# Shaping a minibinder for an archaeal winged helix protein

The target is an ArnR1-like winged helix-turn-helix domain-containing protein from Archaea, and the sequence shown may be just one domain of it. Its site is a mostly helical, hydrophobic surface bordered by charged side chains and loops.

Target sequence: MKRRPNVLIMMELLELVIREPRGPTRLAQAANLNYQRCDEFIRMLSERGLIARDVREGHETYAATPKGVSLFMRWAEIFEELHLS

The binder has 72 residues, arranged as two helices joined by a long, acidic loop.

Starting design: LSASLISALIRLFELLVEMALILGVGALEDEEEEEEEEEEEEEDEETRRTKAIAVAAKYGSSFAREVLARNA

Structure prediction before any mutation:
């Protein structure tokens, strides 16, 4: 089991929903997180306005907000410059 | 260390401080530590900023060590 600071997991979640909006179950599976832990990260990101909940036909999905996209792009650019990606 | 790498590390530190201020100090820490640090909600802004800087320095130091190792 890989242990990483929470920030790395949150940026991975942001990247996933930037690529395509996802429901909480698919997001947890894609990030290799248990559902309870993934829900905690979703709550933290949503409370800060980095992702937004979208409900269509009873199906819940999360997508990145402009604030979330901006934050992720700054993060990714710096990581590439440092050769950490 | 080249000047461009140093500039990128400074920008990383600044981003980590911003993330701690936006997402809370716990965003930069391991999951278990976050619950113990958030007992008090009534802190002045200067105290919150000092905590954010301290946590950002801790994790920024880890990333800086990795950068040095990769570019040695």
């Amino acid at each position: 089991m890989k242990r990483r600071p929470n920030v790395l997991i949150m940026m991975e979640l942001l990247e996933l929903v930037i690529r395509e909006p996802r429901g909480p179950t698919r997001l947890a599976q894609a990030a290799n997180l248990n559902y309870q832990r993934c829900d905690e990260f979703i709550r933290m990101l949503s409370e800060r306005g980095l992702i937004a909940r979208d409900v269509r036909e009873g199906h819940e999905t999360y997508a990145a907000t402009p604030k979330g996209v901006s934050l992720f792009m700054r993060w990714a650019e710096i990581f590439e410059e440092l050769h950490l990606s | 260390l080249s000047a461009s790498l140093i500039s990128a590390l400074i920008r990383l530190f600044e981003l980590l401080v911003e993330m701690a201020l936006i997402l809370g100090v716990g965003a930069l820490e391991d999951e278990e530590e976050e619950e113990e640090e958030e007992e008090e909600e009534e802190e002045d802004e200067e105290t919150r900023r000092t905590k954010a800087i301290a946590v950002a320095a801790k994790y920024g130091s880890s990333f800086a060590r990795e950068v040095l190792a990769r570019n040695a």

All structures and effects on binding here are a prediction model's informed guesses, not measurements.

At the start, the binder's helix 1 lays L9, L12, L15 and M19 along a target strip that includes L71, W75, I78 and L82. Its loop passes target N6 and V7, and helix 2 reaches from target P5 to L84. Each round makes swaps in the parent, meaning the best design so far. Swaps always refer to binder residues.

## The two helices

Round 1 tries L12I and M19K. Their predicted effect on binding, judged against the parent, is a reduction. In the parent, binder L12 rests on target I78 and L82, while M19 sits among target V7, M11, L71 and W75. The variant has no reliable placement. Burying a lysine's charge in that oily pocket is a likely cost, though the branched isoleucine may contribute.

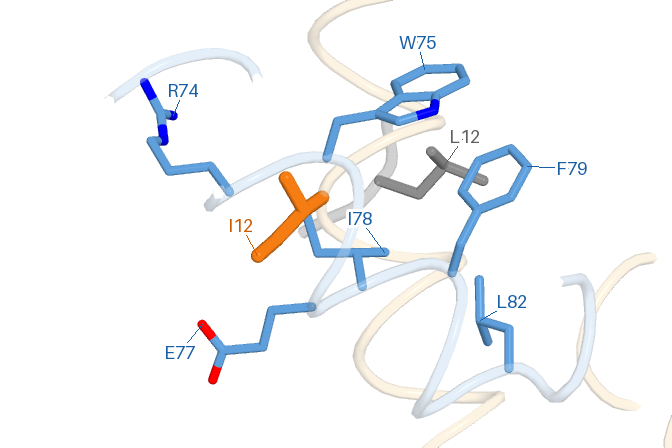
L12I laid onto the parent's pose near target W75, I78 and L82, with the old side chain gray, the new one orange and target residues blue. Dashes in these pictures mark polar contacts in a single prediction; only those that persist from model to model count as bonds in the text.

Round 2 makes L5T and K51R. Relative to the parent, this pair is predicted to bind far better, and both swaps carry forward. On helix 1, L5 grazes target E81 and L82, and threonine grazes only L82. Position 51 on helix 2 has no lasting contact either way. Elsewhere, binder D30 gains a salt bridge to target R3, and binder A27 and Y59 gain hydrogen bonds to target N6. The benefit may be indirect, and neither swap can claim it alone.

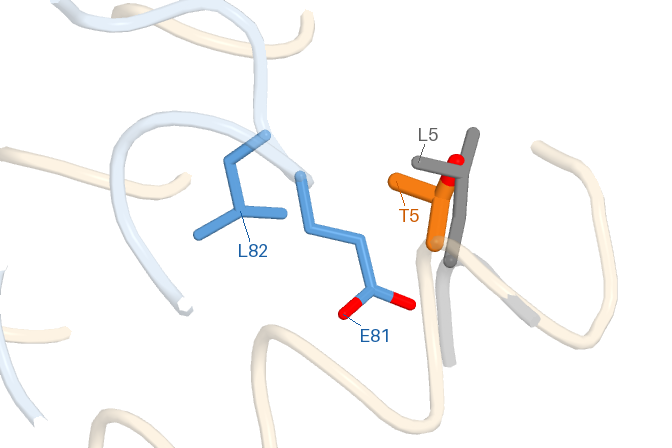
L5T beside target E81 and L82.

Round 3 combines E31T and F63V. The variant's predicted affinity for the target decreases, so the parent stays. The loop swap removes a like-charge encounter with target E40. On helix 2, however, F63 spans target V7, L8, W75, F79 and L84, whereas valine only brushes L82 and L84. Losing the broad aromatic ring probably outweighs any electrostatic relief.

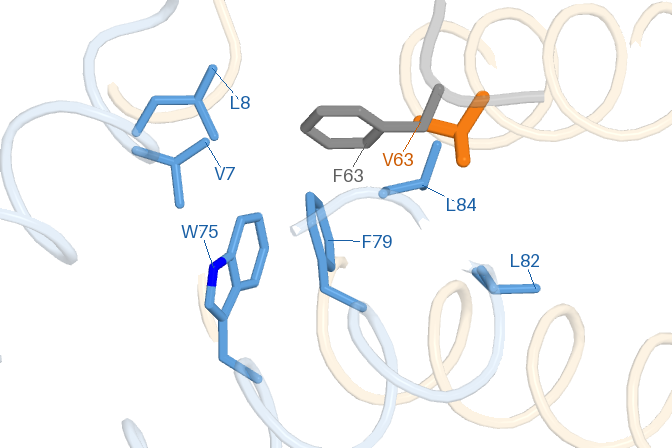
F63V among target V7, L8, W75, F79 and L84.

## The loop and the edges of the site

Round 4 puts L28Y and D30Q in the loop. The computed effect is weaker binding, and neither is kept. Binder L28 touches target V7 and M10, but tyrosine retains only V7. Neutral glutamine cannot maintain D30's salt bridge to target R3. Some helix 1 packing also disappears, and new contacts elsewhere apparently fail to compensate.

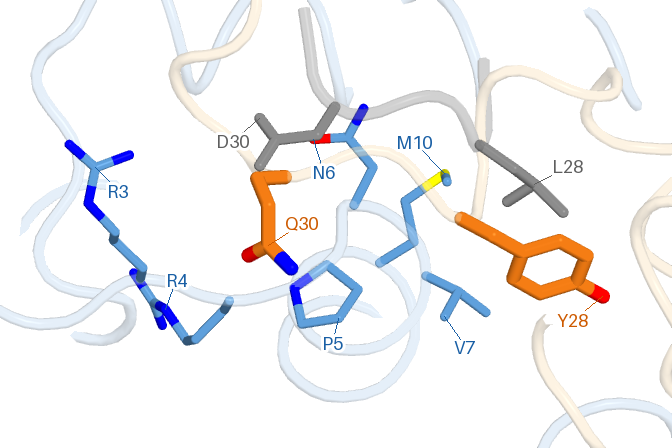
L28Y and D30Q near target R3, N6, V7 and M10.

Round 5 tests I10R and R70Q. Compared with the parent, the variant is expected to bind far worse, and it is dropped. I10 on helix 1 has no stable target contact, while R70 on helix 2 hydrogen-bonds to the backbone of target H83 and lies against L84. The variant's position on the target is uncertain, and the old contacts alone do not explain so large a loss.

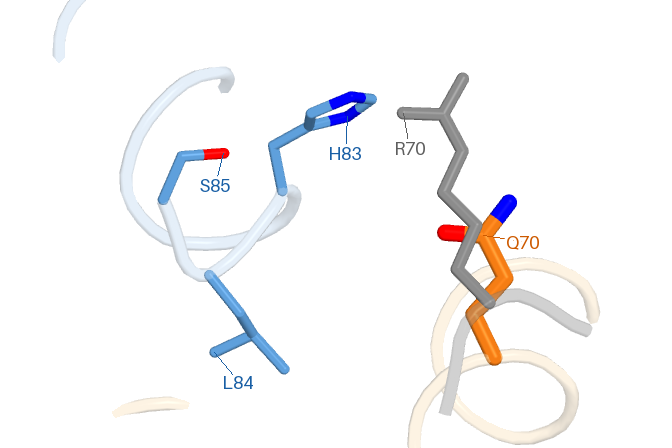
R70Q beside target H83, L84 and S85.

Round 6 brings L9E and L23M to helix 1. Modelled affinity falls sharply, leaving the parent in place. Binder L9 normally covers target L82, and L23 leans on target R48 and L50. No dependable complex emerges after the swaps. Glutamate is a poor partner for a leucine, which could explain the result, but the more flexible methionine may also matter.

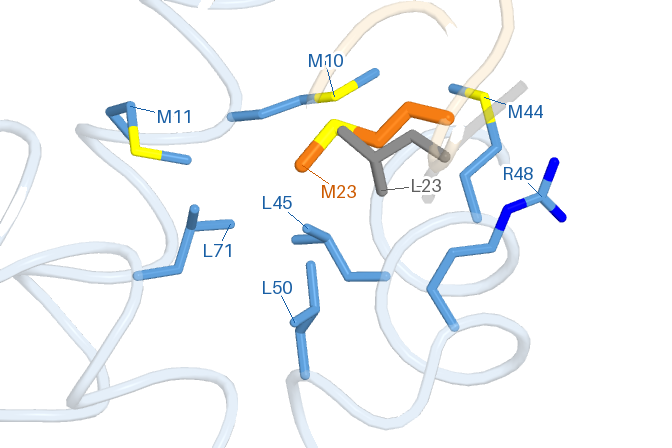
L23M near target M10, M44, R48 and L50.

Round 7 pairs I22L with S62M. The predicted effect on binding is an improvement, and this becomes the parent. On helix 1, L22 keeps the backbone hydrogen bond to target R48 and adds packing against R48, L50 and K67. On helix 2, M62 reaches target P5, where serine had no steady partner. Both plausibly help by covering nonpolar surface, which includes the long carbon stems of arginine and lysine.

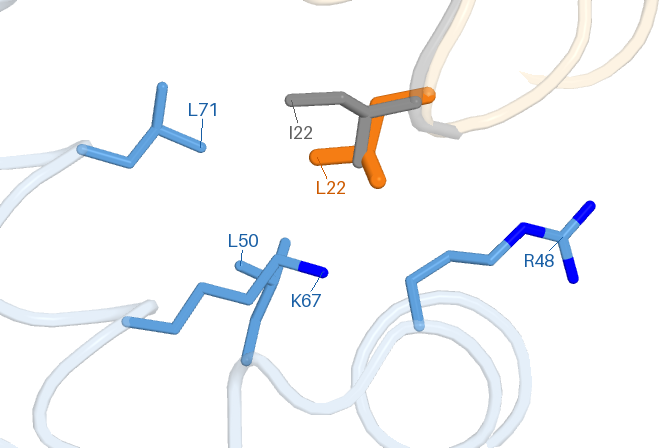
I22L among target R48, L50, K67 and L71.

Round 8 tries E29K and E66Q. Relative to the parent, the pair is predicted to bind worse and is set aside. In the loop, K29 makes backbone hydrogen bonds with target N6, which glutamate only skimmed. On helix 2, Q66 loosens the contact with target L84, and binder Y59 loses its hydrogen bonds to the backbone of target N6 and V7. Those losses may outweigh the loop's gains.

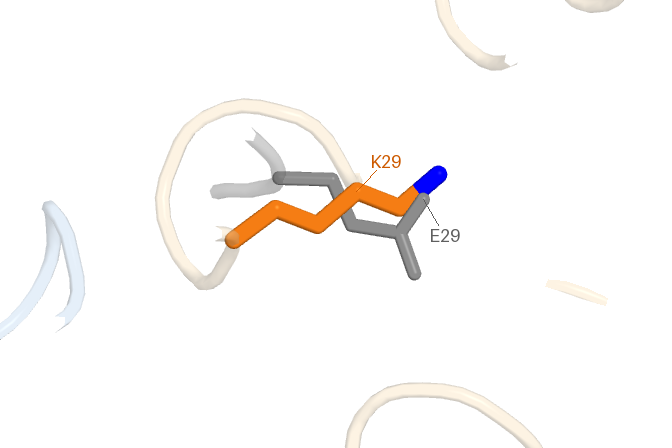
E29K, with no target residue close enough to draw.

## Around target L82 and away from the contact face

Round 9 makes L9H and V67A. The variant's computed affinity drops steeply, and the parent stands. In the parent, L9 on helix 1 and V67 on helix 2 both meet target L82, with V67 also touching L84. The variant cannot be placed with confidence. A polar histidine and a short alanine probably leave this hydrophobic patch poorly covered.

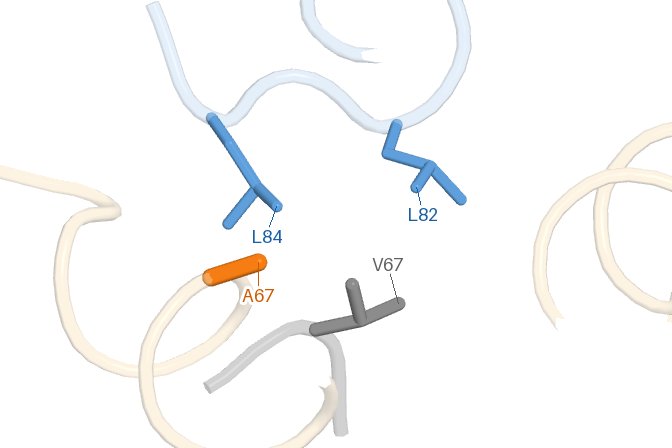
V67A laid onto the parent's pose beside target L82 and L84.

Round 10 combines L9A and D30L. The modelled effect is a large reduction in binding, so both are discarded. In this parent, loop residue D30 only grazes target N6, while binder L9 still sits against target L82. Again there is no trustworthy pose. Every variant replacing L9 has fared badly, suggesting that its nonpolar bulk matters, although each carried a second swap.

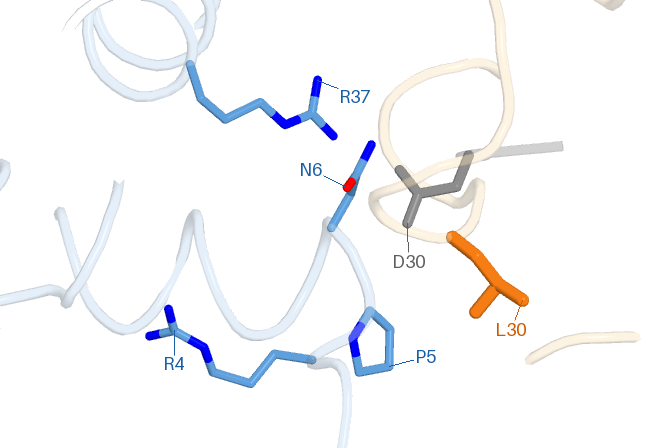
D30L laid onto the parent's pose near target R4, P5, N6 and R37.

Round 11 places G60I and L68I in helix 2. This design is expected to bind better than the parent and takes its place. Neither position holds a target contact before or after, and binder L28 loses its contact with target V7, so the interface does not explain the gain. Replacing a flexible glycine might steady the helix.

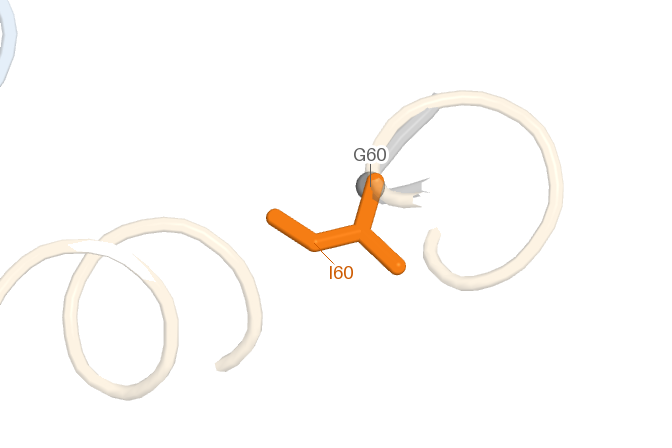
G60I, with no target residue within drawing distance.

## The target's tail and the surface around W75

Round 12 tests T47E and R70N, both on helix 2. Predicted affinity is maintained, and the parent is retained. Position 47 has no regular target partner in either form. The shorter N70 gives up arginine's hydrogen bond to target H83 and barely reaches H83 and L84. That edge contact therefore looks dispensable here.

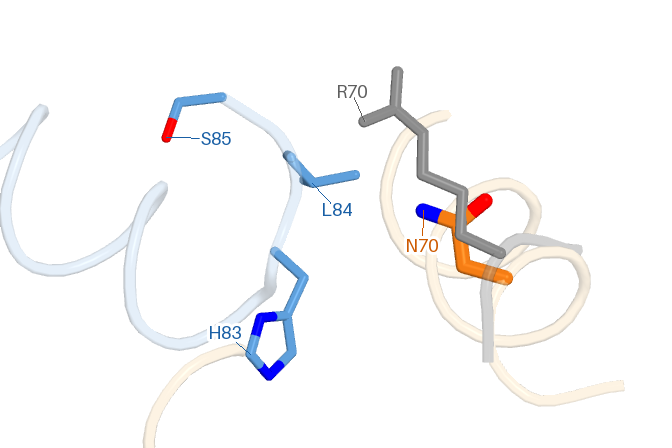
R70N next to target H83, L84 and S85.

Round 13 pairs L16I with E45P. The computed effect on binding is neutral, and neither carries forward. On helix 1, position 16 trades target V7 for W75, while binder L28 regains V7. Position 45 on helix 2 stays out of steady contact. Exchanging one hydrophobic contact for another seems an even trade.

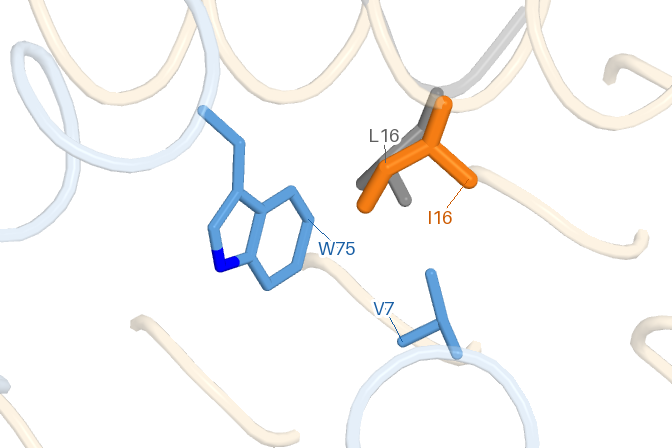
L16I near target V7 and W75.

Round 14 tries L16I with E29K. The variant is predicted to bind about as well as the parent, which stays. Binder I16 again meets target W75, K29 gains a backbone hydrogen bond to target N6, and binder L28 shifts from target M10 to V7. Tolerance of E29K here points toward E66Q as the liability in round 8, though the parents differ.

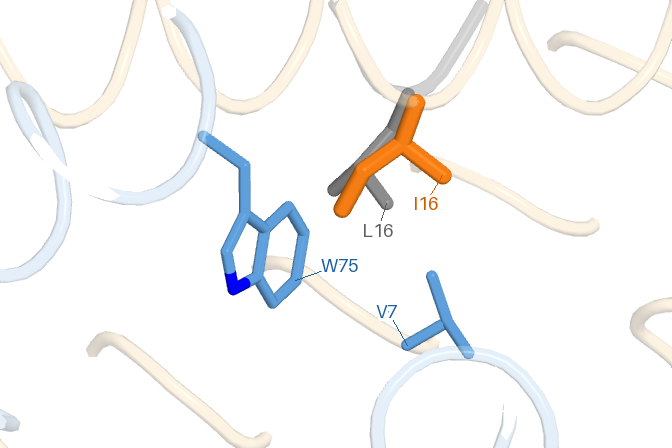
L16I in this variant, shown with target V7 and W75.

Round 15 makes L12A and D30E. Modelled affinity decreases greatly, and the swaps are dropped. On helix 1, L12 nestles against target W75, I78 and F79, whereas alanine scarcely reaches I78. The loop swap preserves both the charge and a glancing contact with target R3. A gap left in the hydrophobic center is the likelier cause.

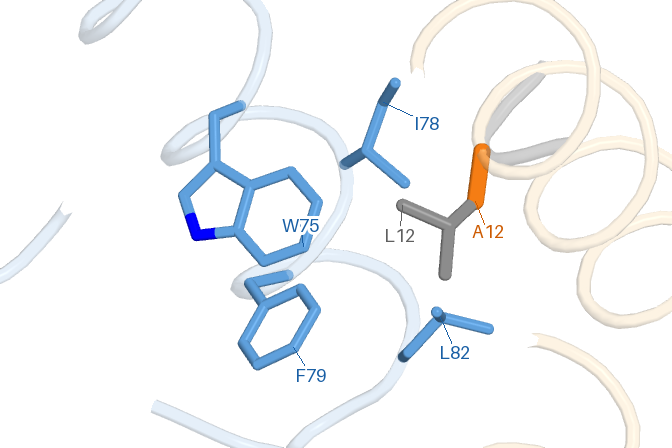
L12A facing target W75, I78, F79 and L82.

## The binder's outer positions and the helix 1 face

Round 16 combines E37A and K58G. Judged against the parent, their predicted effect is neutral, so nothing changes. Neither position 37 in the loop nor position 58 on helix 2 engages the target consistently, before or after. That may be why both charges can go at little cost.

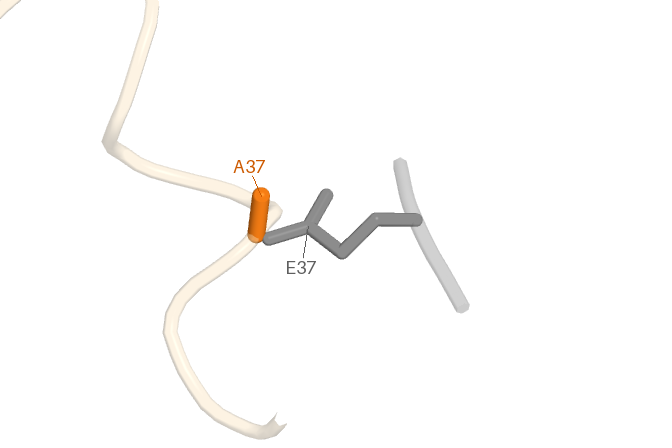
E37A, with the old binder laid onto the new pose and no target residue near enough to show.

Round 17 tests I10R and E32G. Binding is expected to be about the same, and the parent remains. Neither the helix 1 position nor the loop position has a lasting target contact in either version. I10R is thus tolerable in this setting. The loss in round 5 may reflect glutamine specifically at position 70, that particular pairing, or the earlier parent.

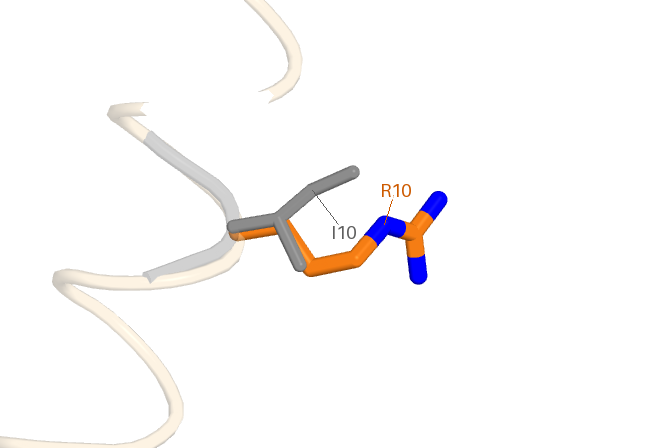
I10R, with no target residue close enough to appear.

Round 18 puts L16F and M19F on helix 1. The variant's computed affinity falls a long way, and it is not kept. Binder F19 touches the same target residues as methionine (V7, M11, L71 and W75), and F16 adds W75 to its V7 contact. Meanwhile binder F63 loses target W75, L22 loses target K67 and L28 loses target M10, although helix 2 gains contacts near the target's tail. Two rigid rings may crowd the center and displace their neighbors.

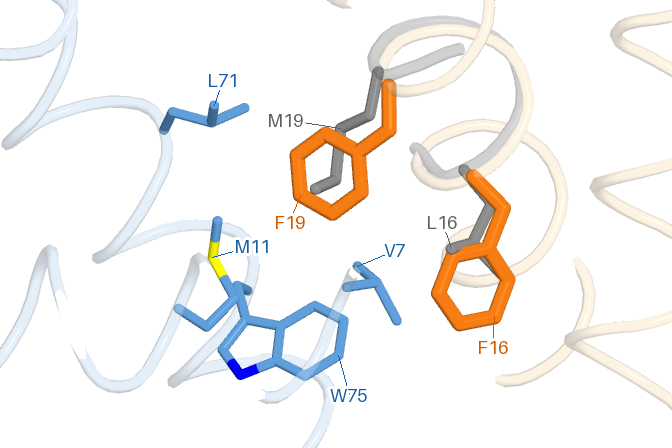
L16F and M19F among target V7, M11, L71 and W75.

Round 19 tries L15K and L22Y, also on helix 1. The predicted effect is a large reduction in binding, and the parent holds. In the parent, L15 lies against target R74 and W75, and L22 fits beside target R48, L50 and K67. The variant has no convincing placement. Lysine would put a positive charge next to target R74, and tyrosine may be too large for its niche, so either could be responsible.

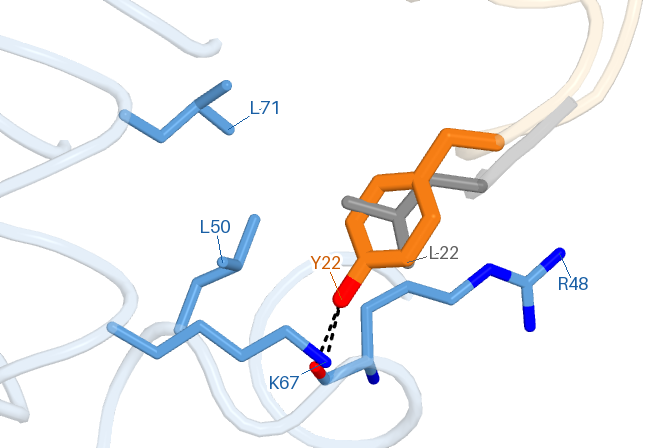
L22Y beside target R48, L50, K67 and L71.

## The whole interface

The best design is the one from round 11, carrying L5T, K51R, I22L, S62M, G60I and L68I. It is predicted to bind far better than the starting design, and its interface is modelled with confidence.

Final design: LSASTISALIRLFELLVEMALLLGVGALEDEEEEEEEEEEEEEDEETRRTRAIAVAAKYISMFAREVIARNA

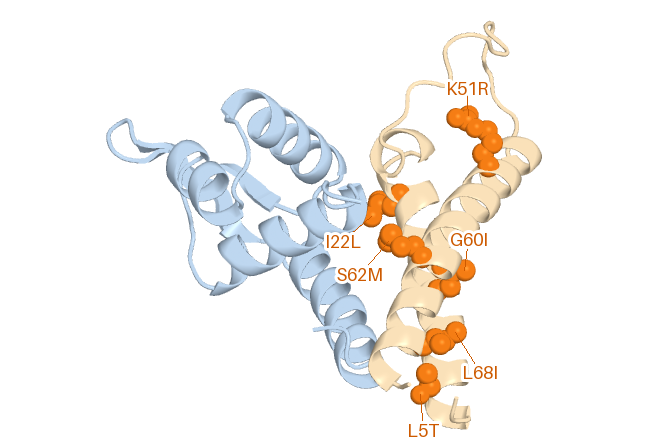
The final complex, with the target pale blue, the binder pale orange and side chains that differ from the start as orange spheres.

The predictions favor a continuous nonpolar face on binder helix 1: leucines at 9, 12 and 15 against the target surface from R74 to L82, a flexible methionine at 19 beside target L71 and W75, and leucines at 22 and 23 near target R48. Position 16 accepts leucine or isoleucine. Binder R11 and E18 flank this face with salt bridges to target E81 and R74, though neither was varied.

On helix 2, the favored design has a broad aromatic at 63 spanning target V7, W75 and F79. Binder Y59 and M62 cover target P5, while E66 and V67 meet target L84. Binder position 70 and several positions off the interface appear more forgiving, depending on the substitute and its context.

Because swaps came in pairs, these individual preferences remain inferences. Taken together, the predictions argue against putting charged or polar groups on the hydrophobic face, shrinking binder L9, L12 or F63, or crowding helix 1 with aromatic rings. They favor nonpolar side chains sized to fill the space, with charges left at the rim.